# Fitting a minibinder to a LytTR-type protein

How does a binder cover a surface where aromatic rings, acidic side chains and exposed backbone lie side by side? Rings and carboxylates call for different partners, and any polar group that becomes buried needs a replacement for the water it loses. This is the problem posed by a site on the HTH LytTR-type domain-containing protein of Intestinibaculum porci.

The target sequence, which may be one domain of the protein: MMKIIDMNQMKEIKLEKHEIIYTESYLNTLHIYTAKAHYTIKGHLPAFCEQASLVRVHESYAINLRYLYDFDNHDVFLLNYDVRLPIGITYRTTFQDAYKHYFEE

The starting design, a helical minibinder of 93 residues: GKEEIRAILEEIEKNKDRYTAEDLEIVAEIFERLADLIAELFKGGKGFYSRARVRRVLKRFAKRVGNPKLSLKKRRQVLANLILIARHLLRKA

Co-folded model of the target and the binder:
């Protein structure tokens, strides 16, 4: 369980790591997408990925492999939001290694 | 139809943490057949939900569930993901 301060509600929210589908970084703000809600917090994507056990796939995106539907060389496809997110060139190896560890090892 | 598939998924989900390696091979075979049935629900589907993609994704996960080279813990994790995907697809169909 994680505790975050949602900027829209200005209150502390309890959030389970398995609820997070993906996170988008924009400016100094993280947009956290879950099945129930979209939260906005102050923070930086690398630190949040470590805390939330997310896999960075792009400068601006991190995903939860629990919700990975499919992928190709260019994009990941996630459940729930039916969202296609780009795989950044510098993150391809990071994503591929995380995928293999999660699903193949 | 959808209701029969949903009932099969419910039974598998109830037992997912108790399956032995032998059980998971059987479950994988069930999902190979379910993949075809679920994909047929997407007649005219495009992109995210084309029949080919639906079938391929479900069968990819099913093969891992049935793969004895993977640890039992890993196979159960993949099964949990597969169930989540299948339920999602049934809602979309």
């Amino acid at each position: 369980m994680m505790k975050i301060i949602d900027m829209n509600q200005m209150k502390e929210i309890k959030l389970e790591k398995h609820e997070i589908i993906y996170t988008e970084s924009y400016l100094n703000t993280l947009h956290i997408y879950t099945a129930k809600a979209h939260y906005t917090i102050k923070g930086h994507l690398p630190a949040f990925c470590e805390q939330a056990s997310l896999v960075r796939v792009h400068e601006s995106y991190a995903i939860n492999l629990r919700y990975l539907y499919d992928f190709d060389n260019h994009d990941v496809f996630l459940l729930n939001y039916d969202v296609r997110l780009p795989i950044g060139i510098t993150y391809r190896t990071t994503f591929q290694d995380a995928y293999k560890h999660y699903f193949e090892e | 139809g959808k209701e029969e598939i949903r009932a099969i998924l419910e039974e598998i989900e109830k037992n997912k943490d108790r399956y032995t390696a032998e059980d998971l091979e059987i479950v994988a075979e069930i999902f190979e057949r379910l993949a075809d049935l679920i994909a047929e629900l997407f007649k005219g589907g495009k992109g995210f939900y084309s029949r080919a993609r639906v079938r391929r994704v479900l069968k990819r996960f099913a093969k891992r569930v049935g793969n004895p080279k993977l640890s039992l813990k890993k196979r159960r994790q993949v099964l949990a993901n597969l169930i989540l995907i299948a339920r999602h697809l049934l809602r979309k169909a």

All structures here, and all gains, losses and ties, are computational estimates rather than measurements. Each mutant is made from the running best, initially the starting design, and mutations always refer to the binder.

## L70I/L84M

Problem: What follows from exchanging two leucines, in a loop and in helix 4, for other hydrophobic residues?

Solution: L70I/L84M leaves the modelled interaction about the same and is not kept. I70 rests against target E104 as leucine does, while M84 touches target R66 and L79 but loses Y67.

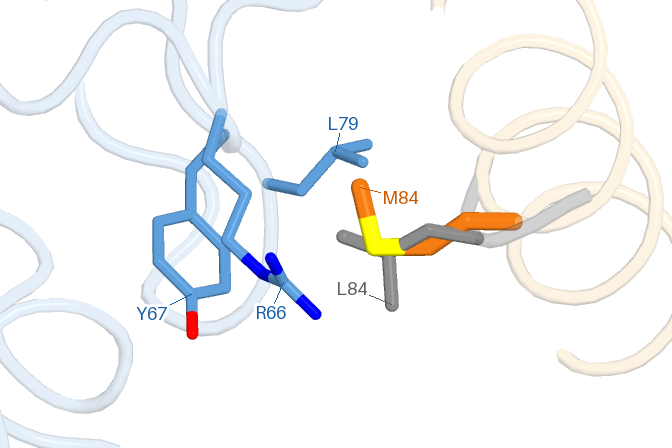
L84M beside target R66, Y67 and L79, with the old side chain gray, the new one orange and target residues blue. These views use one predicted model apiece and draw its polar contacts as dashes; the text goes by what most predictions agree on, which may be fewer bonds.

## K74I/N81Q

Problem: How does helix 4 respond to losing a charge and lengthening an amide?

Solution: K74I/N81Q is expected to bind about as well as the running best, which stays. I74 gives up lysine's hydrogen bonds to the backbone of target H101 and Y102. Q81 trades a bond to target Y102 for bonds to the backbone of L65, R66 and L68. The losses and gains may cancel.

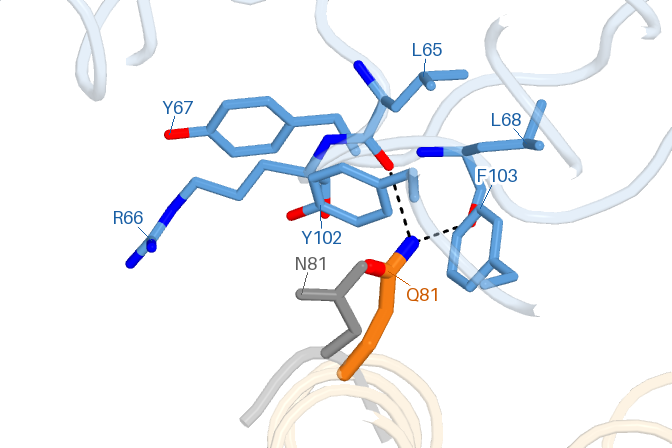
N81Q with target L65, R66, Y67, L68, Y102 and F103.

## R56Y/K74M

Problem: What if helices 3 and 4 each lose a positive charge?

Solution: R56Y/K74M is expected to be a far weaker binder and is dropped. In the running best, R56 forms a salt bridge with target D70, and K74 bonds to the target backbone. The mutant cannot be placed reliably on the target, so its contacts are unknown. Since K74I is tolerated alongside N81Q, suspicion leans toward R56Y, but neither mutation is tested alone.

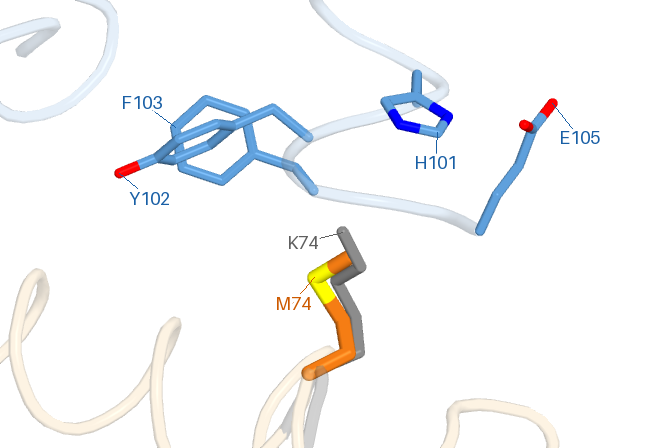
K74M laid onto the earlier design's pose, near target H101, Y102, F103 and E105.

## R53L/F61H

Problem: What happens when helix 3 swaps an arginine for leucine and a phenylalanine for histidine?

Solution: With R53L/F61H the modelled interaction gets weaker, and the running best stands. L53 still meets target Y69 but cannot form the salt bridge with D70, while H61 only grazes target F103. Binder F48 also loses its backbone hydrogen bond to target Y69. A new contact from binder Y49 to that tyrosine apparently fails to compensate.

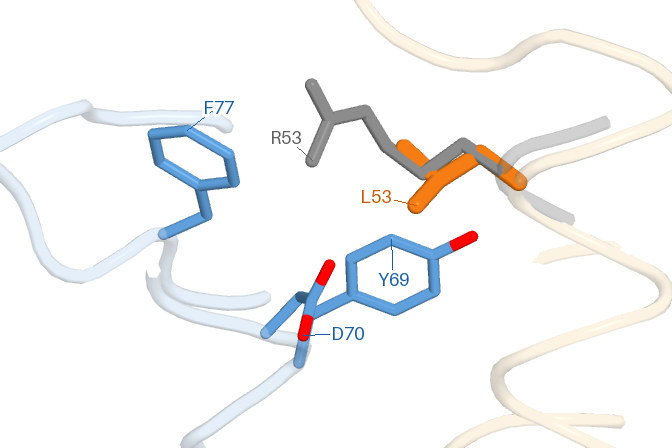
R53L with target Y69, D70 and F77.

## V54I/L70H

Problem: What comes of an extra carbon in helix 3 and a polar ring in the loop?

Solution: V54I/L70H makes little difference to predicted binding and is set aside. Position 54 only brushes target Y69 with either side chain. H70 adds a hydrogen bond to the backbone of target E104, perhaps offset by binder R64 losing contact with target F103.

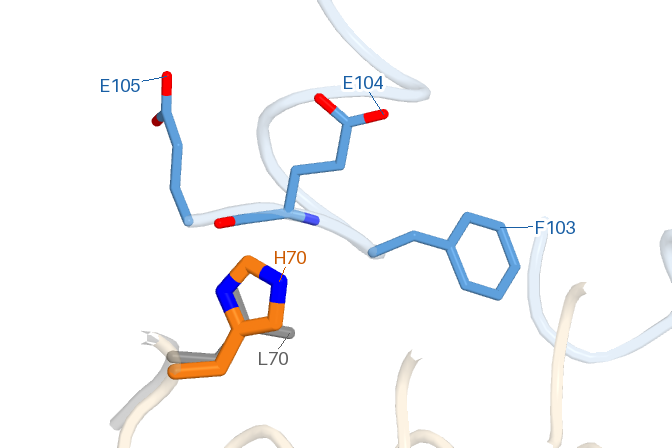
L70H beside target F103, E104 and E105.

## L84R

Problem: How does an arginine in helix 4 fare next to target R66?

Solution: The modelled interaction holds steady with L84R, which is not carried forward. The arginine keeps leucine's contacts with target R66, Y67 and L79, and both it and binder N81 gain hydrogen bonds to the target backbone. Repulsion from R66 may cancel that benefit.

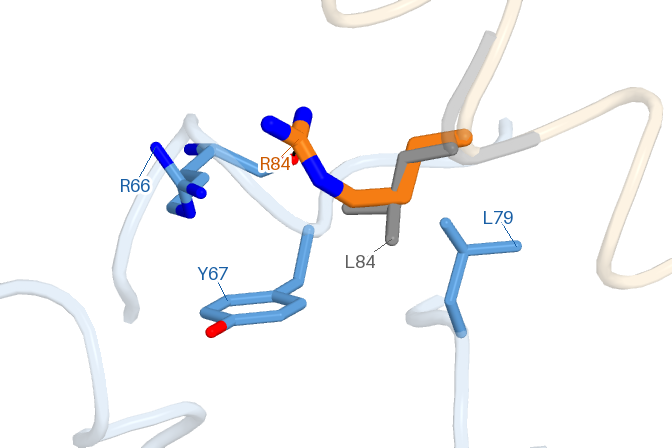
L84R among target R66, Y67 and L79.

## R53K/Q77A

Problem: What if helix 3 exchanges one basic residue for another while helix 4 loses an amide?

Solution: R53K/Q77A is expected to be a weaker binder and is discarded. K53 preserves the contacts with target Y69 and D70. A77, however, loses both glutamine's packing against target Y102 and its hydrogen bond to that residue's backbone. This makes Q77A the likelier cause, though it is not isolated.

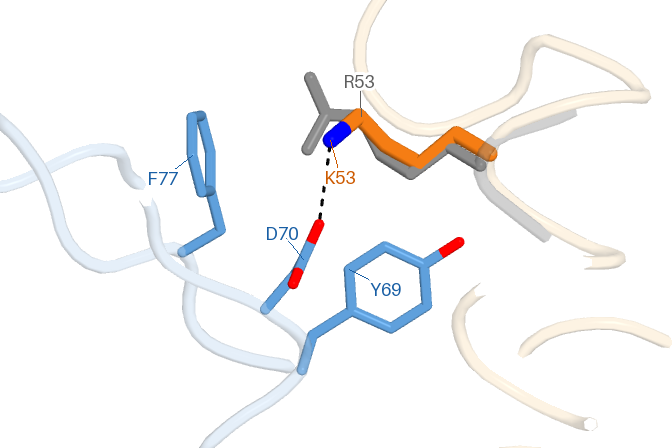
R53K near target Y69, D70 and F77.

## K92I

Problem: What is the effect of replacing a lysine at the end of helix 4 with isoleucine?

Solution: K92I leaves predicted binding essentially unchanged, so lysine stays. The salt bridge with target D82 disappears, and I92 finds no lasting partner, while binder Y49 gains contact with target Y69. The bridge may be worth little, as is common for charge pairs exposed to water.

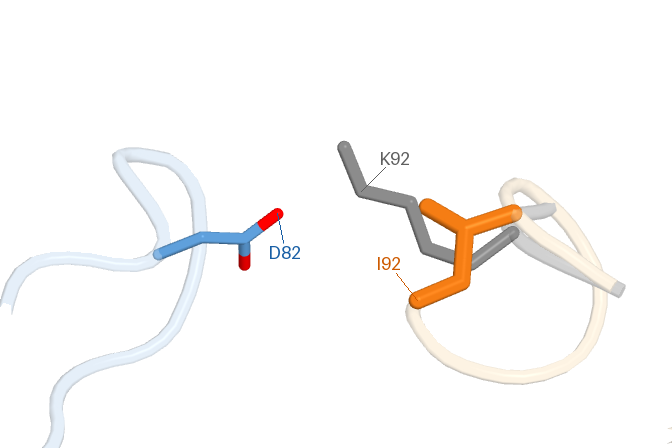
K92I and target D82.

## L9V/A80P

Problem: What happens on mutating two residues, in helices 1 and 4, that make no consistent contact with the target?

Solution: The modelled interaction gets stronger with L9V/A80P, which becomes the running best. V9 still makes no regular contact, and P80 only skims target R66. Neighbouring binder N81, however, now lies against R66 and bonds to the backbone of target L65 and R66. Proline restricts the backbone and may reposition its neighbour, although a contribution from L9V cannot be excluded.

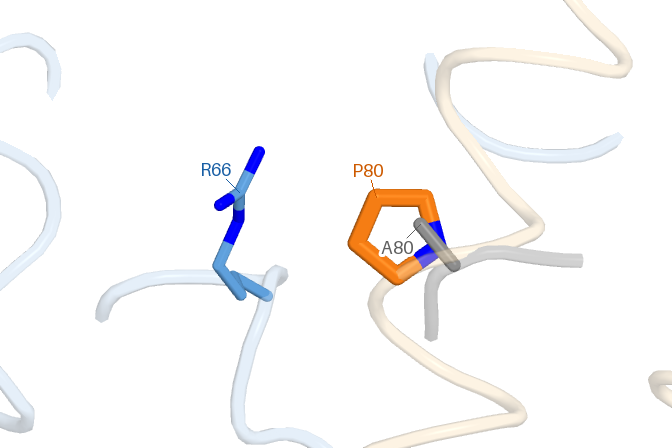
A80P next to target R66.

## V57I

Problem: Does one more carbon matter at this interface position in helix 3?

Solution: V57I is expected to be neither a stronger nor a weaker binder, and valine stays. Both side chains sit against target Y69 and D70, so the added bulk reaches no new partner.

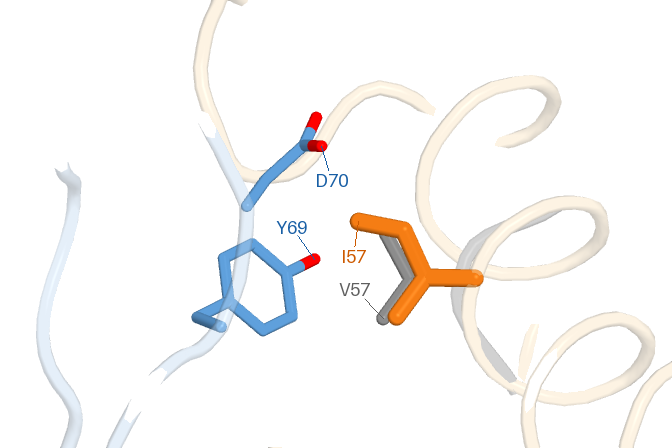
V57I with target Y69 and D70.

## L70E

Problem: What does a carboxylate do in place of the loop leucine?

Solution: L70E weakens the modelled interaction and is not kept. Leucine touches target E104 and E105, whereas glutamate retains only E104. Binder R64 also loses its hydrogen bond and packing with target Y99, despite some new contacts elsewhere. Because isoleucine and histidine are tolerated here in earlier pairs, repulsion from the target's glutamates is a plausible cause.

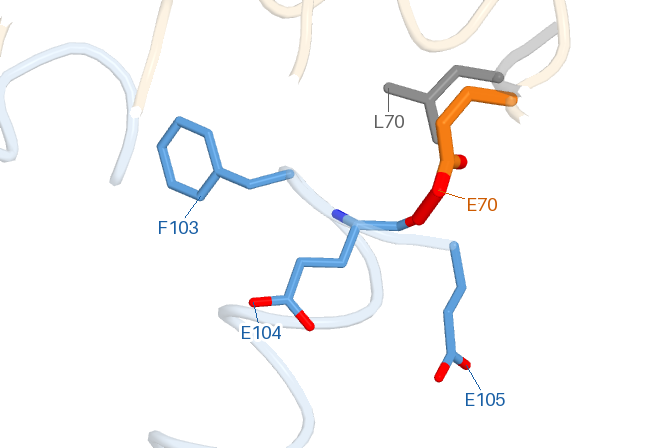
L70E beside target F103, E104 and E105.

## F61K/H88D

Problem: What results from replacing two rings with charges, positive in helix 3 and negative in helix 4?

Solution: F61K/H88D is expected to be a far stronger binder and becomes the running best. Like phenylalanine, K61 leans on target F103. D88 keeps contact with target L79 but replaces a hydrogen bond to D82 with a close approach of like charges.

Elsewhere, binder Y49 and R64 gain packing against target Y69 and E104, respectively. Binder N81 shifts a hydrogen bond from the backbone of target L65 to that of L68, and binder R60 loses its salt bridge. These mixed changes do not explain so large a gain, and neither mutation can take sole credit.

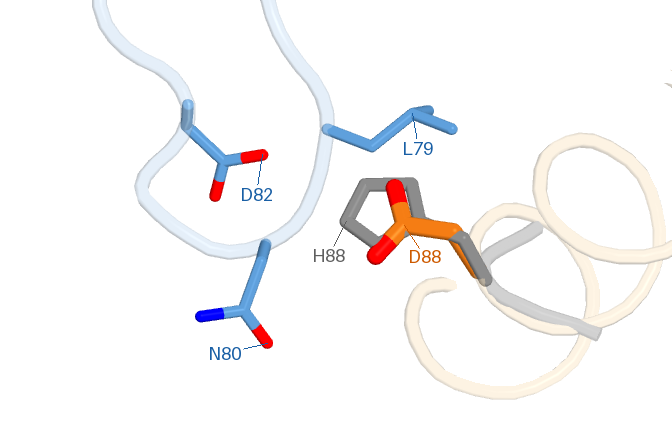
H88D with target L79, N80 and D82.

## Q77R/N81S

Problem: What if one polar side chain in helix 4 grows while another shrinks?

Solution: Q77R/N81S gives a weaker modelled interaction, so both amides stay. R77 keeps glutamine's contacts with target Y102 and adds a bond to the backbone of H101. S81 holds on to target R66 but loses the bond to the L68 backbone and the contact with F103, which binder K61 also lets go. Serine may be too short to span this region, though R77 could share the blame.

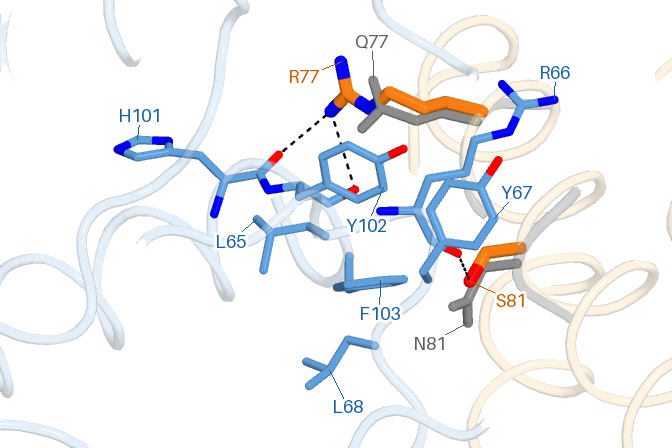
N81S and Q77R with target L65 to L68 and H101 to F103.

## I85A

Problem: What follows from trimming a hydrophobic interface residue in helix 4 to a methyl group?

Solution: I85A is expected to be a stronger binder and is carried forward. Alanine keeps contact with target L79 and releases Y69. Binder K61 leaves target F103 and hydrogen-bonds to the backbone of L68 and Y69, while binder R60 regains its salt bridge with target D70. The smaller residue probably makes room for these polar contacts.

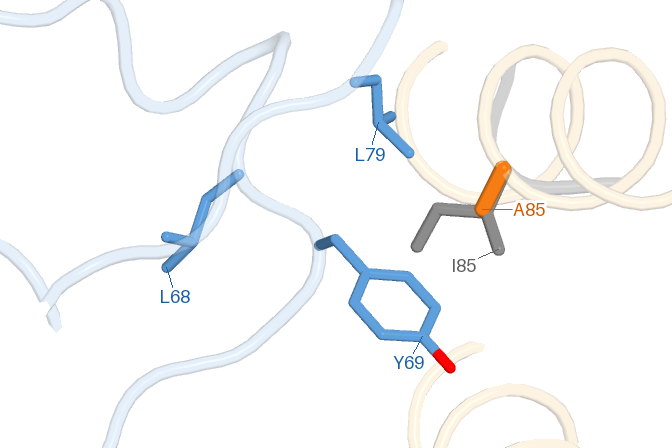
I85A among target L68, Y69 and L79.

## F48E/A85S

Problem: How does the interface respond to an acid at a loop position and a hydroxyl in helix 4?

Solution: With F48E/A85S the modelled interaction gets weaker, and the running best is unchanged. F48 nestles among target Y69, D70, F71, D72 and F77. E48 keeps the backbone hydrogen bond to Y69 and gains a salt bridge with the target's R84, but packs only against F77. S85 makes just glancing contact with target L68, Y69 and L79. Lost packing at either position could be responsible.

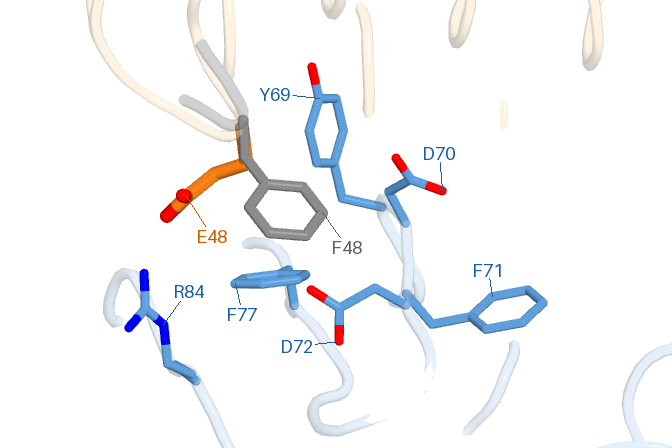
F48E with target Y69, D70, F71, D72, F77 and R84.

## K74W

Problem: What does a large aromatic residue do in place of this helix 4 lysine?

Solution: A weaker binder is expected from K74W, so lysine stays. Tryptophan preserves the bond to the backbone of target H101 and the contact with E105, and adds packing against H101. However, binder K61 no longer packs against target Y69, nor binder N81 against target R66. Since uncharged isoleucine is tolerated in an earlier pair, the ring's bulk may matter more than the lost charge.

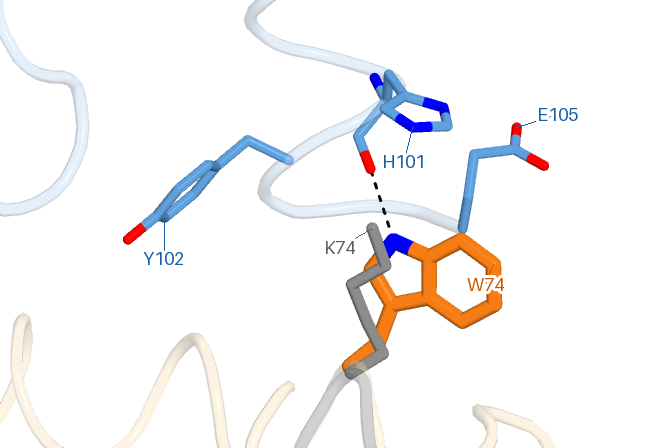
K74W near target H101, Y102 and E105.

## L9V/F61K/A80P/I85A/H88D

The best design overall carries these five mutations. It is expected to be a far stronger binder than the starting design, and its interface is predicted with confidence.

Its sequence: GKEEIRAIVEEIEKNKDRYTAEDLEIVAEIFERLADLIAELFKGGKGFYSRARVRRVLKRKAKRVGNPKLSLKKRRQVLPNLILAARDLLRKA

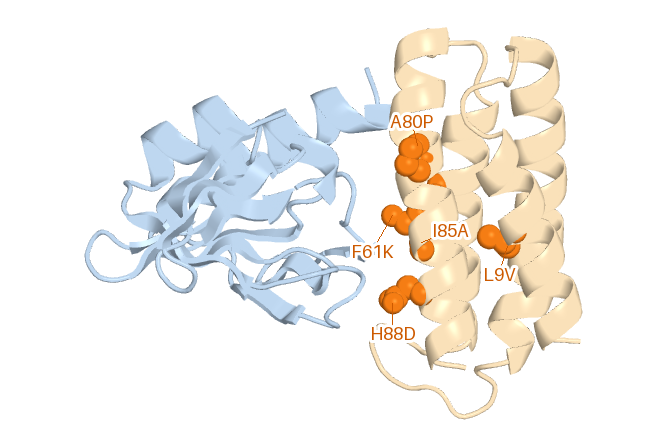
The final complex, with the target pale blue, the binder pale orange and side chains that differ from the start as orange spheres.

## What this target wants from a binder

The predictions favor polar side chains long enough to reach the target's exposed backbone. Binder K61 and N81 serve the stretch from target L65 to Y69, while binder K74 and Q77 serve target H101 and Y102. A small alanine at binder position 85 appears to give K61 room, and P80 may help position N81. K61 with D88, and P80 with V9, are supported only as pairs.

Around these bonds, the favored design has aromatic F48 and hydrophobic V57 against the target strand bearing Y69. Binder R53 and R60 pair with target D70, and binder R64 with target E104. Binder positions 54, 57, 84 and 92 tolerate the substitutions tried, without predicted gain.

The predictions argue against an acid at binder position 70 and tryptophan at 74. Less certainly, because the evidence comes from paired mutations, they also discourage removing the positive charges at 53 or 56, shortening the amides at 77 or 81, and giving up the ring at 48.